# Fitting a minibinder to a YggU-like protein

A histidine at the end of a strand marks this site on a YggU-like protein from leotiomyceta. Our starting point was a helical minibinder of 93 residues.

Target: MSAKSAIRFLAGTKKNPVGSLQLNCHVKPGASRVREGILSVSDEVIELCVSAQAREGEANKAVVKLFSEVLKKPKSEIQISHGMKSRDKTVVVSGVKEAEADAVRNVKEMLNKAVEEGT

Starting binder: SKEQMELLVEIMEEFIEDVEQFLEDIENGKVEAEEEDIEQYIFFGNLYATYFEDLFGEVKKLFKEDEKENFLKTYDKIEELLEKLEELLKKLQ

Predicted starting complex, target first:
């Protein structure tokens, strides 16, 4: 198994007890003829494509919007922490109050549902 | 926990690599510096630094001295990059 998981949970601290999820993504911007959405979820990477123009800023906004819709979370809780100029991006879901096991399972279920609905 | 500290440092190292590549690409003319990208890096750099300070304070006794030194090198690198990012942002404003 890979040492790096597609979905990684960062617990809060005593001063900030709310956790977050780090999502390892590979993005195909400018996919005008490719299925838009979550393409696949593996142990190491979430593959997705977005229908926005190939400009990097527009692609990042489309990624945030996609995860907001798929995970049913407000855009303010979805941010790209690094990889802004790369197709390999880390998306952070903040405000995670669930225990790690429940949070990871719920996100996996929502992503897999999105893959099924897009086919 | 010990695993959470190791995970945080791993994520910080990924962040550092991305920021270093970003800054190198700007220096080499491959990427134009945009305020939005710089501000986002600063936001997460400060966030990771804060998480490190809190978590390391809680769990540092669980680690060997060489492990603690390596974690602190990663933290120091974040602070160094934050200074460079702040300077870059000021030039654009």
């Amino acid at each position: 198994m890979s040492a790096k998981s597609a979905i990684r949970f960062l617990a809060g601290t005593k001063k900030n007890p709310v956790g977050s999820l780090q999502l390892n993504c590979h993005v195909k911007p400018g996919a005008s003829r490719v299925r838009e959405g979550i393409l696949s979820v593996s142990d190491e990477v979430i593959e997705l494509c977005v229908s926005a123009q190939a400009r990097e800023g527009e692609a990042n906004k489309a990624v945030v919007k996609l995860f907001s819709e798929v995970l049913k979370k407000p855009k303010s809780e979805i941010q790209i922490s690094h990889g802004m100029k790369s197709r390999d991006k880390t998306v952070v879901v903040s405000g995670v109050k669930e225990a790690e096991a429940d949070a990871v399972r719920n996100v996996k279920e929502m992503l897999n549902k999105a893959v099924e609905e897009g086919t | 926990s010990k695993e959470q500290m190791e995970l945080l440092v791993e994520i910080m190292e990924e962040f550092i690599e991305d920021v270093e590549q970003f800054l190198e690409d700007i220096e080499n003319g491959k990427v134009e510096a945009e305020e939005e990208d710089i501000e986002q890096y600063i936001f997460f750099g400060n966030l990771y630094a804060t998480y490190f300070e809190d978590l390391f304070g809680e769990v540092k006794k669980l680690f060997k001295e060489d492990e603690k030194e390596n974690f602190l090198k990663t933290y120091d690198k974040i602070e160094e990059l934050l200074e460079k990012l702040e300077e870059l942002l000021k030039k654009l404003q």

All structures here were modelled, so every binding effect is a prediction.

The binder's first two helices lay across that histidine, the target's His82, reaching from target Leu10 and Lys15 to the loop bearing Met84 and Lys85. Each mutant was compared with its parent, the best design up to then.

## Phe43 to Tyr, Tyr51 to His, Leu55 to Met

Carrying Phe43 to Tyr, Tyr51 to His and Leu55 to Met, the binder was predicted to outperform its parent. His51 still lay against target Leu10 and added a hydrogen bond to the backbone of Ala11. Flexible Met55 settled onto target Thr13, which leucine had only grazed, while position 43 still just brushed target Gln79. Either new contact may have helped, and this mutant became the parent.

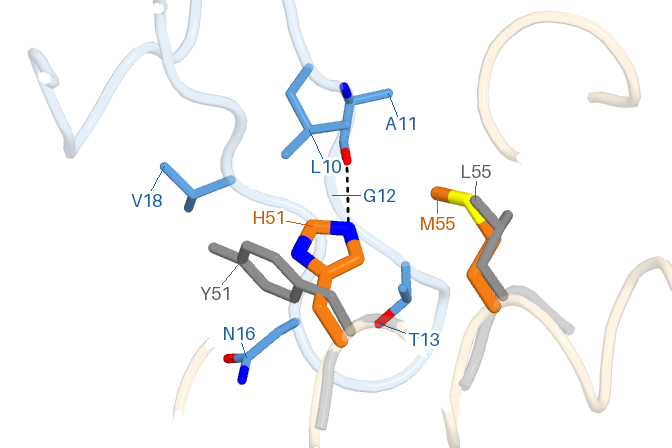
Tyr51 to His and Leu55 to Met near target Leu10, Ala11 and Thr13, with old side chains gray, new ones orange and target residues blue. Dashes in these pictures mark polar contacts in a single prediction; the text follows the consensus of the predictions, so the two can differ.

## Asp18 to His, Tyr41 to Leu, Phe44 to Met

Next came Asp18 to His, Tyr41 to Leu and Phe44 to Met, and predicted binding worsened sharply. His18 touched more of the target, from Ser81 to Met84. But Leu41 lost target His82 and nearly lost Met84, and Met44 gave up Val92. Removing two aromatic rings may have cost more than the histidine supplied.

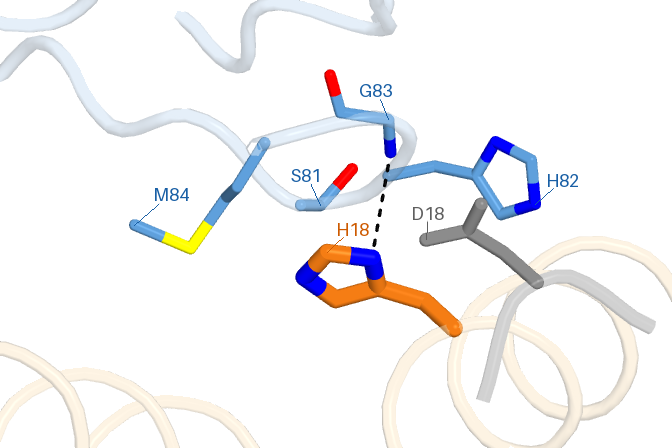
Asp18 to His beside target Ser81, His82, Gly83 and Met84.

## Glu10 to Asn, Glu34 to Arg, Tyr41 to Phe

What Glu10 to Asn, Glu34 to Arg and Tyr41 to Phe did to modelled binding was weaken it greatly. Salt bridges to target Arg8 and Lys85 went with the two acids. Phe41 kept a ring yet no longer held target His82 or Met84, hinting that the tyrosine hydroxyl mattered.

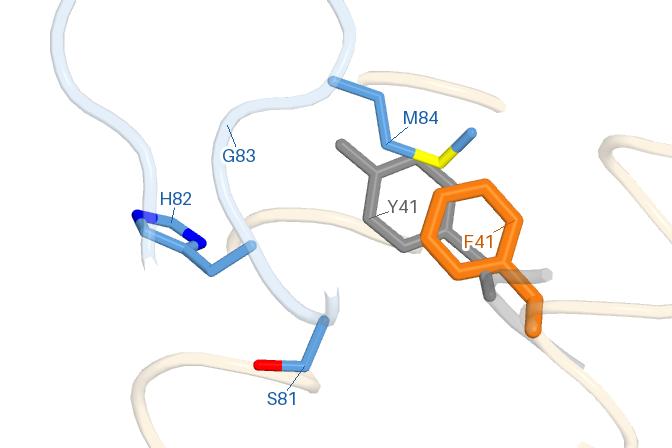
Tyr41 to Phe near target His82 and Met84.

## Val31 to Ala, Gln40 to Glu, Asp54 to His

With Val31 to Ala, Gln40 to Glu and Asp54 to His, the binder was expected to be far weaker. Ala31 fell short of target Lys85, and His54 lost the salt bridge to target Lys15. Glu40 dropped the hydrogen bond to the target's Ile80 backbone, perhaps because a carboxylate cannot donate one as an amide can.

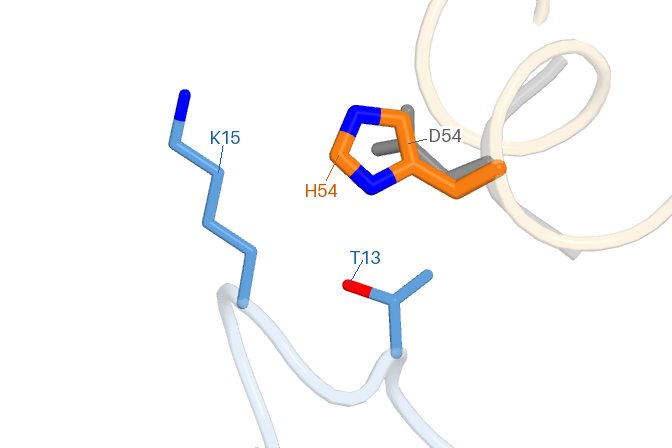
Asp54 to His beside target Thr13 and Lys15.

## Phe44 to Met, Asp54 to Glu, Lys68 to Arg

For Phe44 to Met, Asp54 to Glu and Lys68 to Arg, the prediction was much poorer binding. Met44 again missed target Val92, and position 68 stayed clear of the interface. Glu54 traded the salt bridge with target Lys15 for a hydrogen bond to Thr13, so reach may matter there as well as charge.

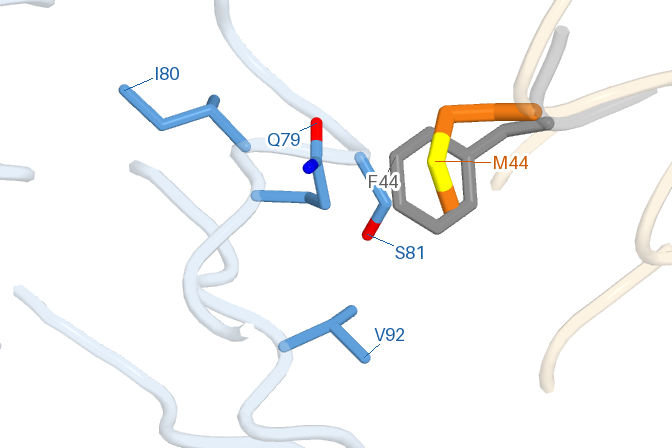
Phe44 to Met near target Gln79, Ser81 and Val92.

## Leu8 to Asp, Gln40 to Tyr, Phe44 to His

Leu8 to Asp, Gln40 to Tyr and Phe44 to His greatly weakened computed binding. The model could not place this mutant reliably, so we can only reason from the parent. There Leu8 rested on target Leu10, a greasy neighbour unlikely to suit aspartate.

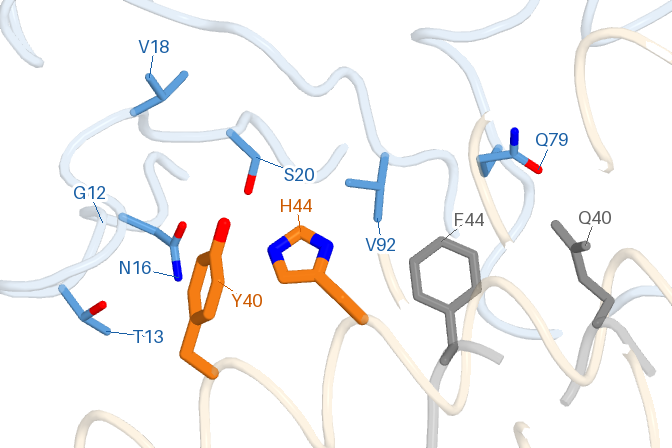
Phe44 to His and Gln40 to Tyr, drawn with target residues including Thr13, Val18, Gln79 and Val92.

## Glu6 to Phe, Glu17 to Gln, Phe44 to Met, Gly57 to Glu

Carrying Glu6 to Phe, Glu17 to Gln, Phe44 to Met and Gly57 to Glu, the binder was predicted to be stronger. Of the four, only Met44 held the target, at Gln79 and Ser81, again without Val92. Nearby, binder Gln40 and Tyr43 gained contacts with target Gln79, and Tyr41 hydrogen-bonded to the target's Met84 backbone.

Met44 had also appeared in two failed mutants, so its companions apparently mattered. Replacing glycine may have steadied the second helix. All four changes went forward.

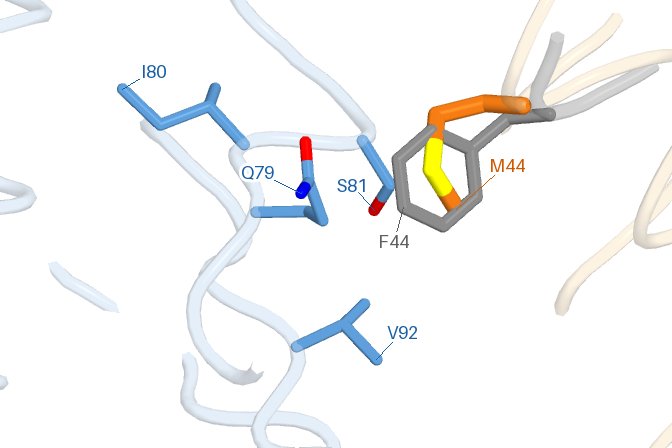
Phe44 to Met beside target Gln79, Ile80, Ser81 and Val92.

## Leu7 to Ile, Ile11 to Leu, Tyr43 to Asn

Then came Leu7 to Ile, Ile11 to Leu and Tyr43 to Asn, and modelled binding fell steeply. Ile7 only skimmed target Leu10, Leu11 lost a backbone hydrogen bond with target His82, and short Asn43 left target Gln79. Even swaps between isomers may disturb a close fit.

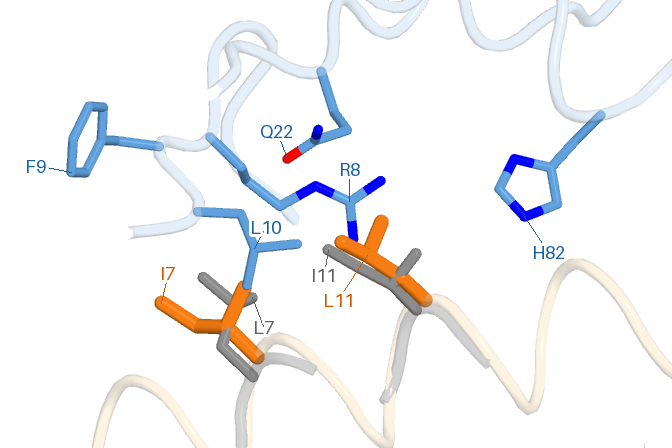
Ile11 to Leu and Leu7 to Ile near target Leu10, Gln22 and His82.

## Glu10 to Asp, Ile11 to Phe, Tyr48 to Arg, Asp54 to Tyr

The predicted effect of Glu10 to Asp, Ile11 to Phe, Tyr48 to Arg and Asp54 to Tyr was a large loss of binding. No dependable pose emerged. Losing Tyr48's hydrogen bond to target Ser81 or Asp54's pairing with target Lys15 could have contributed.

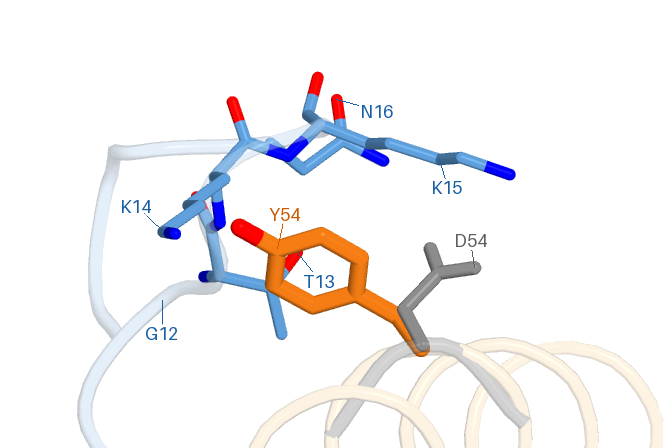
Asp54 to Tyr near target Thr13, Lys14 and Lys15, with the mutant laid onto the parent's pose.

## Asp18 to Ile, Glu36 to Arg, Met44 to Val

With Asp18 to Ile, Glu36 to Arg and Met44 to Val, the binder was expected to be much weaker. Its position on the target was uncertain. Isoleucine's side chain could not replace Asp18's hydrogen bond to the target's Gly83 backbone, and Arg36 might repel target Lys61.

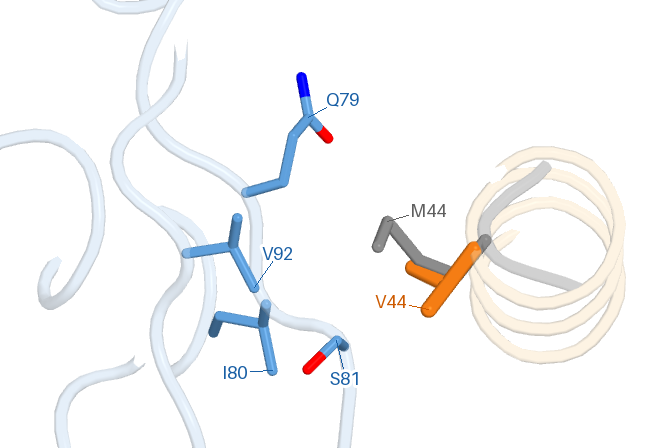
Met44 to Val near target Gln79 and Ser81, with the mutant laid onto the parent's pose.

## Glu32 to Gln, Gln40 to Arg, His51 to Ala

We turned to Glu32 to Gln, Gln40 to Arg and His51 to Ala, where computed binding worsened markedly. Arg40 kept target Gln79 and Met84 but lost the Ile80 backbone bond. Ala51 surrendered both target Leu10 and Ala11, and position 32 lost its faint touch on target Lys85. The missing backbone bonds were plausible causes.

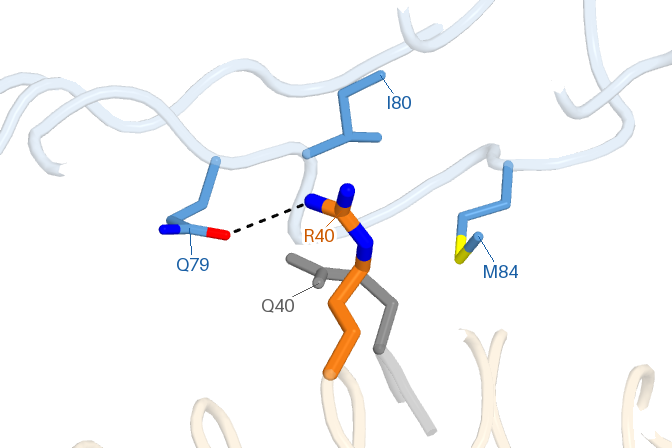
Gln40 to Arg beside target Gln79, Ile80 and Met84.

## Val9 to Ala, Lys60 to Gln, Tyr75 to Arg

What Val9 to Ala, Lys60 to Gln and Tyr75 to Arg did to predicted binding was strengthen it. None of these positions held the target before or after, but binder Glu57 now formed a salt bridge with target Lys15. Removing the binder's nearby Lys60 may have freed that acid, though no mutant tested this alone. This became the parent.

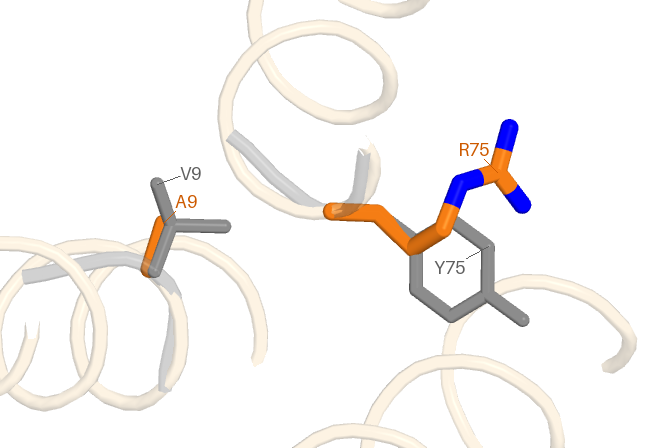
Val9 to Ala and Tyr75 to Arg, with no target residue close enough to draw.

## Glu10 to Met, Asp37 to Phe, Met55 to Phe

Carrying Glu10 to Met, Asp37 to Phe and Met55 to Phe, the binder was predicted to be weaker. Phe37 spread onto target Glu56 and Gly57 but forfeited the salt bridge to Lys85. Phe55 stayed on target Thr13, Met10 hardly met target Arg8, and binder Glu57 released target Lys15. Extra packing apparently did not repay the lost charge pairs.

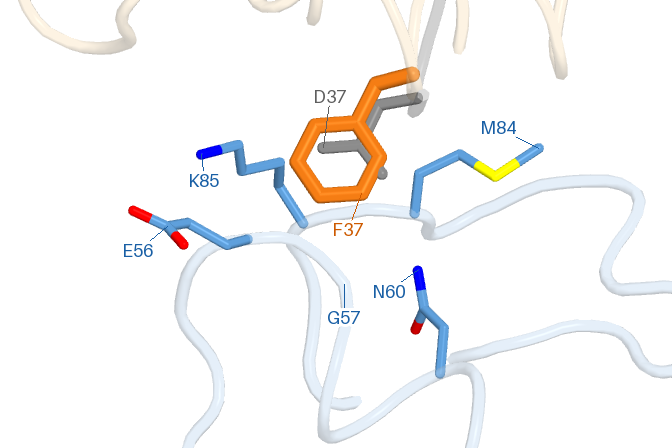
Asp37 to Phe among target Glu56, Gly57, Met84 and Lys85.

## Glu32 to Lys, Phe71 to Gln, Lys77 to Glu

For Glu32 to Lys, Phe71 to Gln and Lys77 to Glu, modelled binding deteriorated badly. Only Glu32 had even grazed the target, at Lys85, so direct contacts explained little. Losing Phe71 may have loosened the binder's fold; elsewhere, binder Glu14 lost its salt bridge to target Arg8.

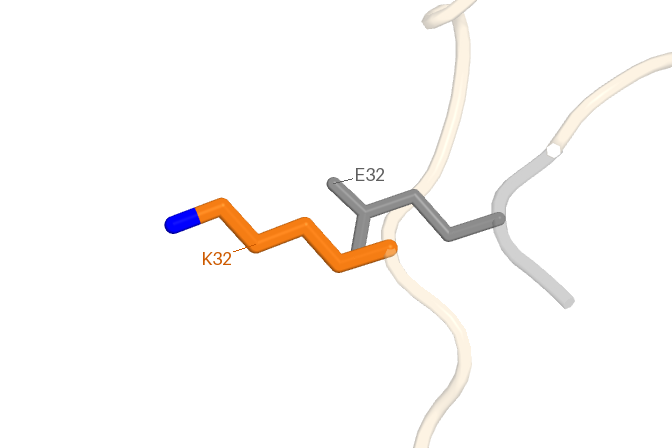
Glu32 to Lys, with the parent laid onto the new pose and no target residue near enough to draw.

## Leu7 to Met, Glu14 to Gln, Glu57 to Trp

Leu7 to Met, Glu14 to Gln and Glu57 to Trp cut predicted binding substantially. Met7 extended its contact from target Leu10 to Arg8 and Phe9. However, neutral Gln14 abandoned the salt bridges to target Lys4 and Arg8 and met His82 instead, while Trp57 left target Lys15. The missing acids probably outweighed the added packing.

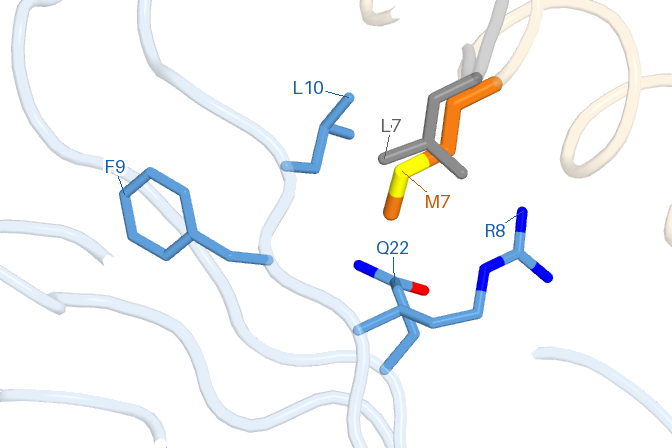
Leu7 to Met near target Arg8, Phe9 and Leu10.

## Glu10 to Asn, Phe15 to Arg, Val31 to Glu

With Glu10 to Asn, Phe15 to Arg and Val31 to Glu, the binder was expected to be far poorer. Arg15 bonded to the target's Ser81 backbone but gave up the ring's packing on His82. Glu31 paired with target Lys85, yet sat near the like-charged target Glu56. Both trades may have hurt, while position 10 had little contact to lose.

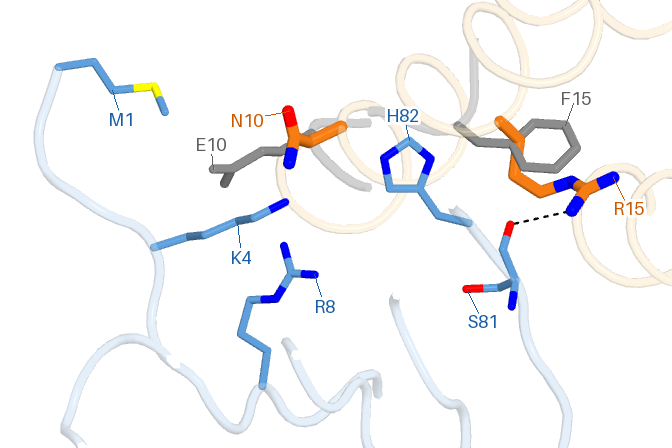
Phe15 to Arg and Glu10 to Asn near target Arg8, Ser81 and His82.

## Phe22 to Tyr, Glu57 to Asn, Glu58 to Lys

With Phe22 to Tyr, Glu57 to Asn and Glu58 to Lys, computed binding worsened severely. Tyr22 eased off target Lys85, Asn57 lost target Lys15, and Lys58 lost the hydrogen bond to the target's Lys14 backbone. This lysine-bearing loop seemed to prefer acidic partners.

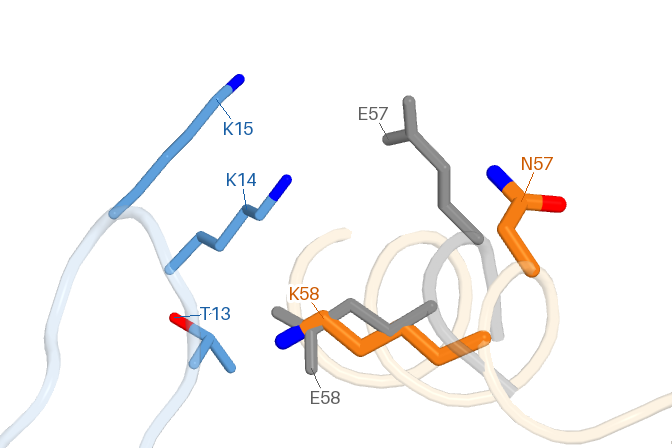
Glu58 to Lys and Glu57 to Asn beside target Thr13, Lys14 and Lys15.

## What this target wants

The best design was the mutant that added Ala9, Gln60 and Arg75 to the inherited Phe6, Gln17, Tyr43, Met44, His51, Met55 and Glu57. It was predicted to bind far better than the start, with a confidently modelled interface.

Final binder: SKEQMFLLAEIMEEFIQDVEQFLEDIENGKVEAEEEDIEQYIYMGNLYATHFEDMFEEVQKLFKEDEKENFLKTRDKIEELLEKLEELLKKLQ

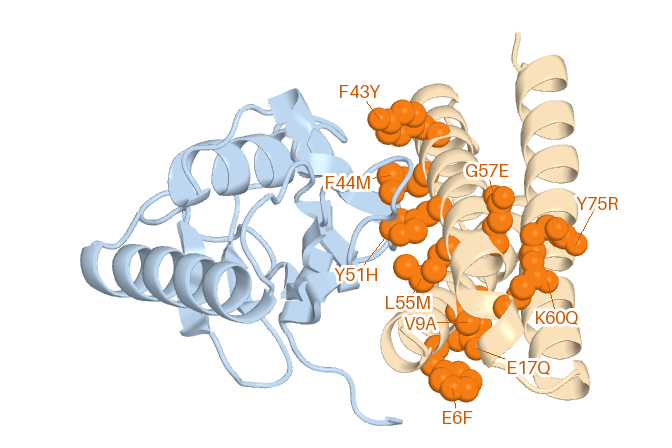
The final complex, with the target pale blue, the binder pale orange and side chains that differ from the start as orange spheres.

Because changes came in groups, each preference was an inference. The predictions favored acids facing the target's basic residues: binder Glu14 for Lys4 and Arg8, Glu34 and Asp37 for Lys85, Glu36 for Lys61, and Asp54 and Glu57 for Lys15.

They favored close packing between those charges, with binder Leu7, Leu8 and His51 on target Leu10, Ile11 on Gln22, Phe15 and Tyr48 on His82, Tyr43 and Met44 on Gln79, and Met55 on Thr13. They also favored polar side chains able to bond to the target's backbone, at binder Gln4, Asp18, Gln40, Tyr41, His51 and Glu58.

They disfavored mutants that removed or reversed the interface acids, traded salt bridges for bulk, or replaced Gln40 or Tyr41.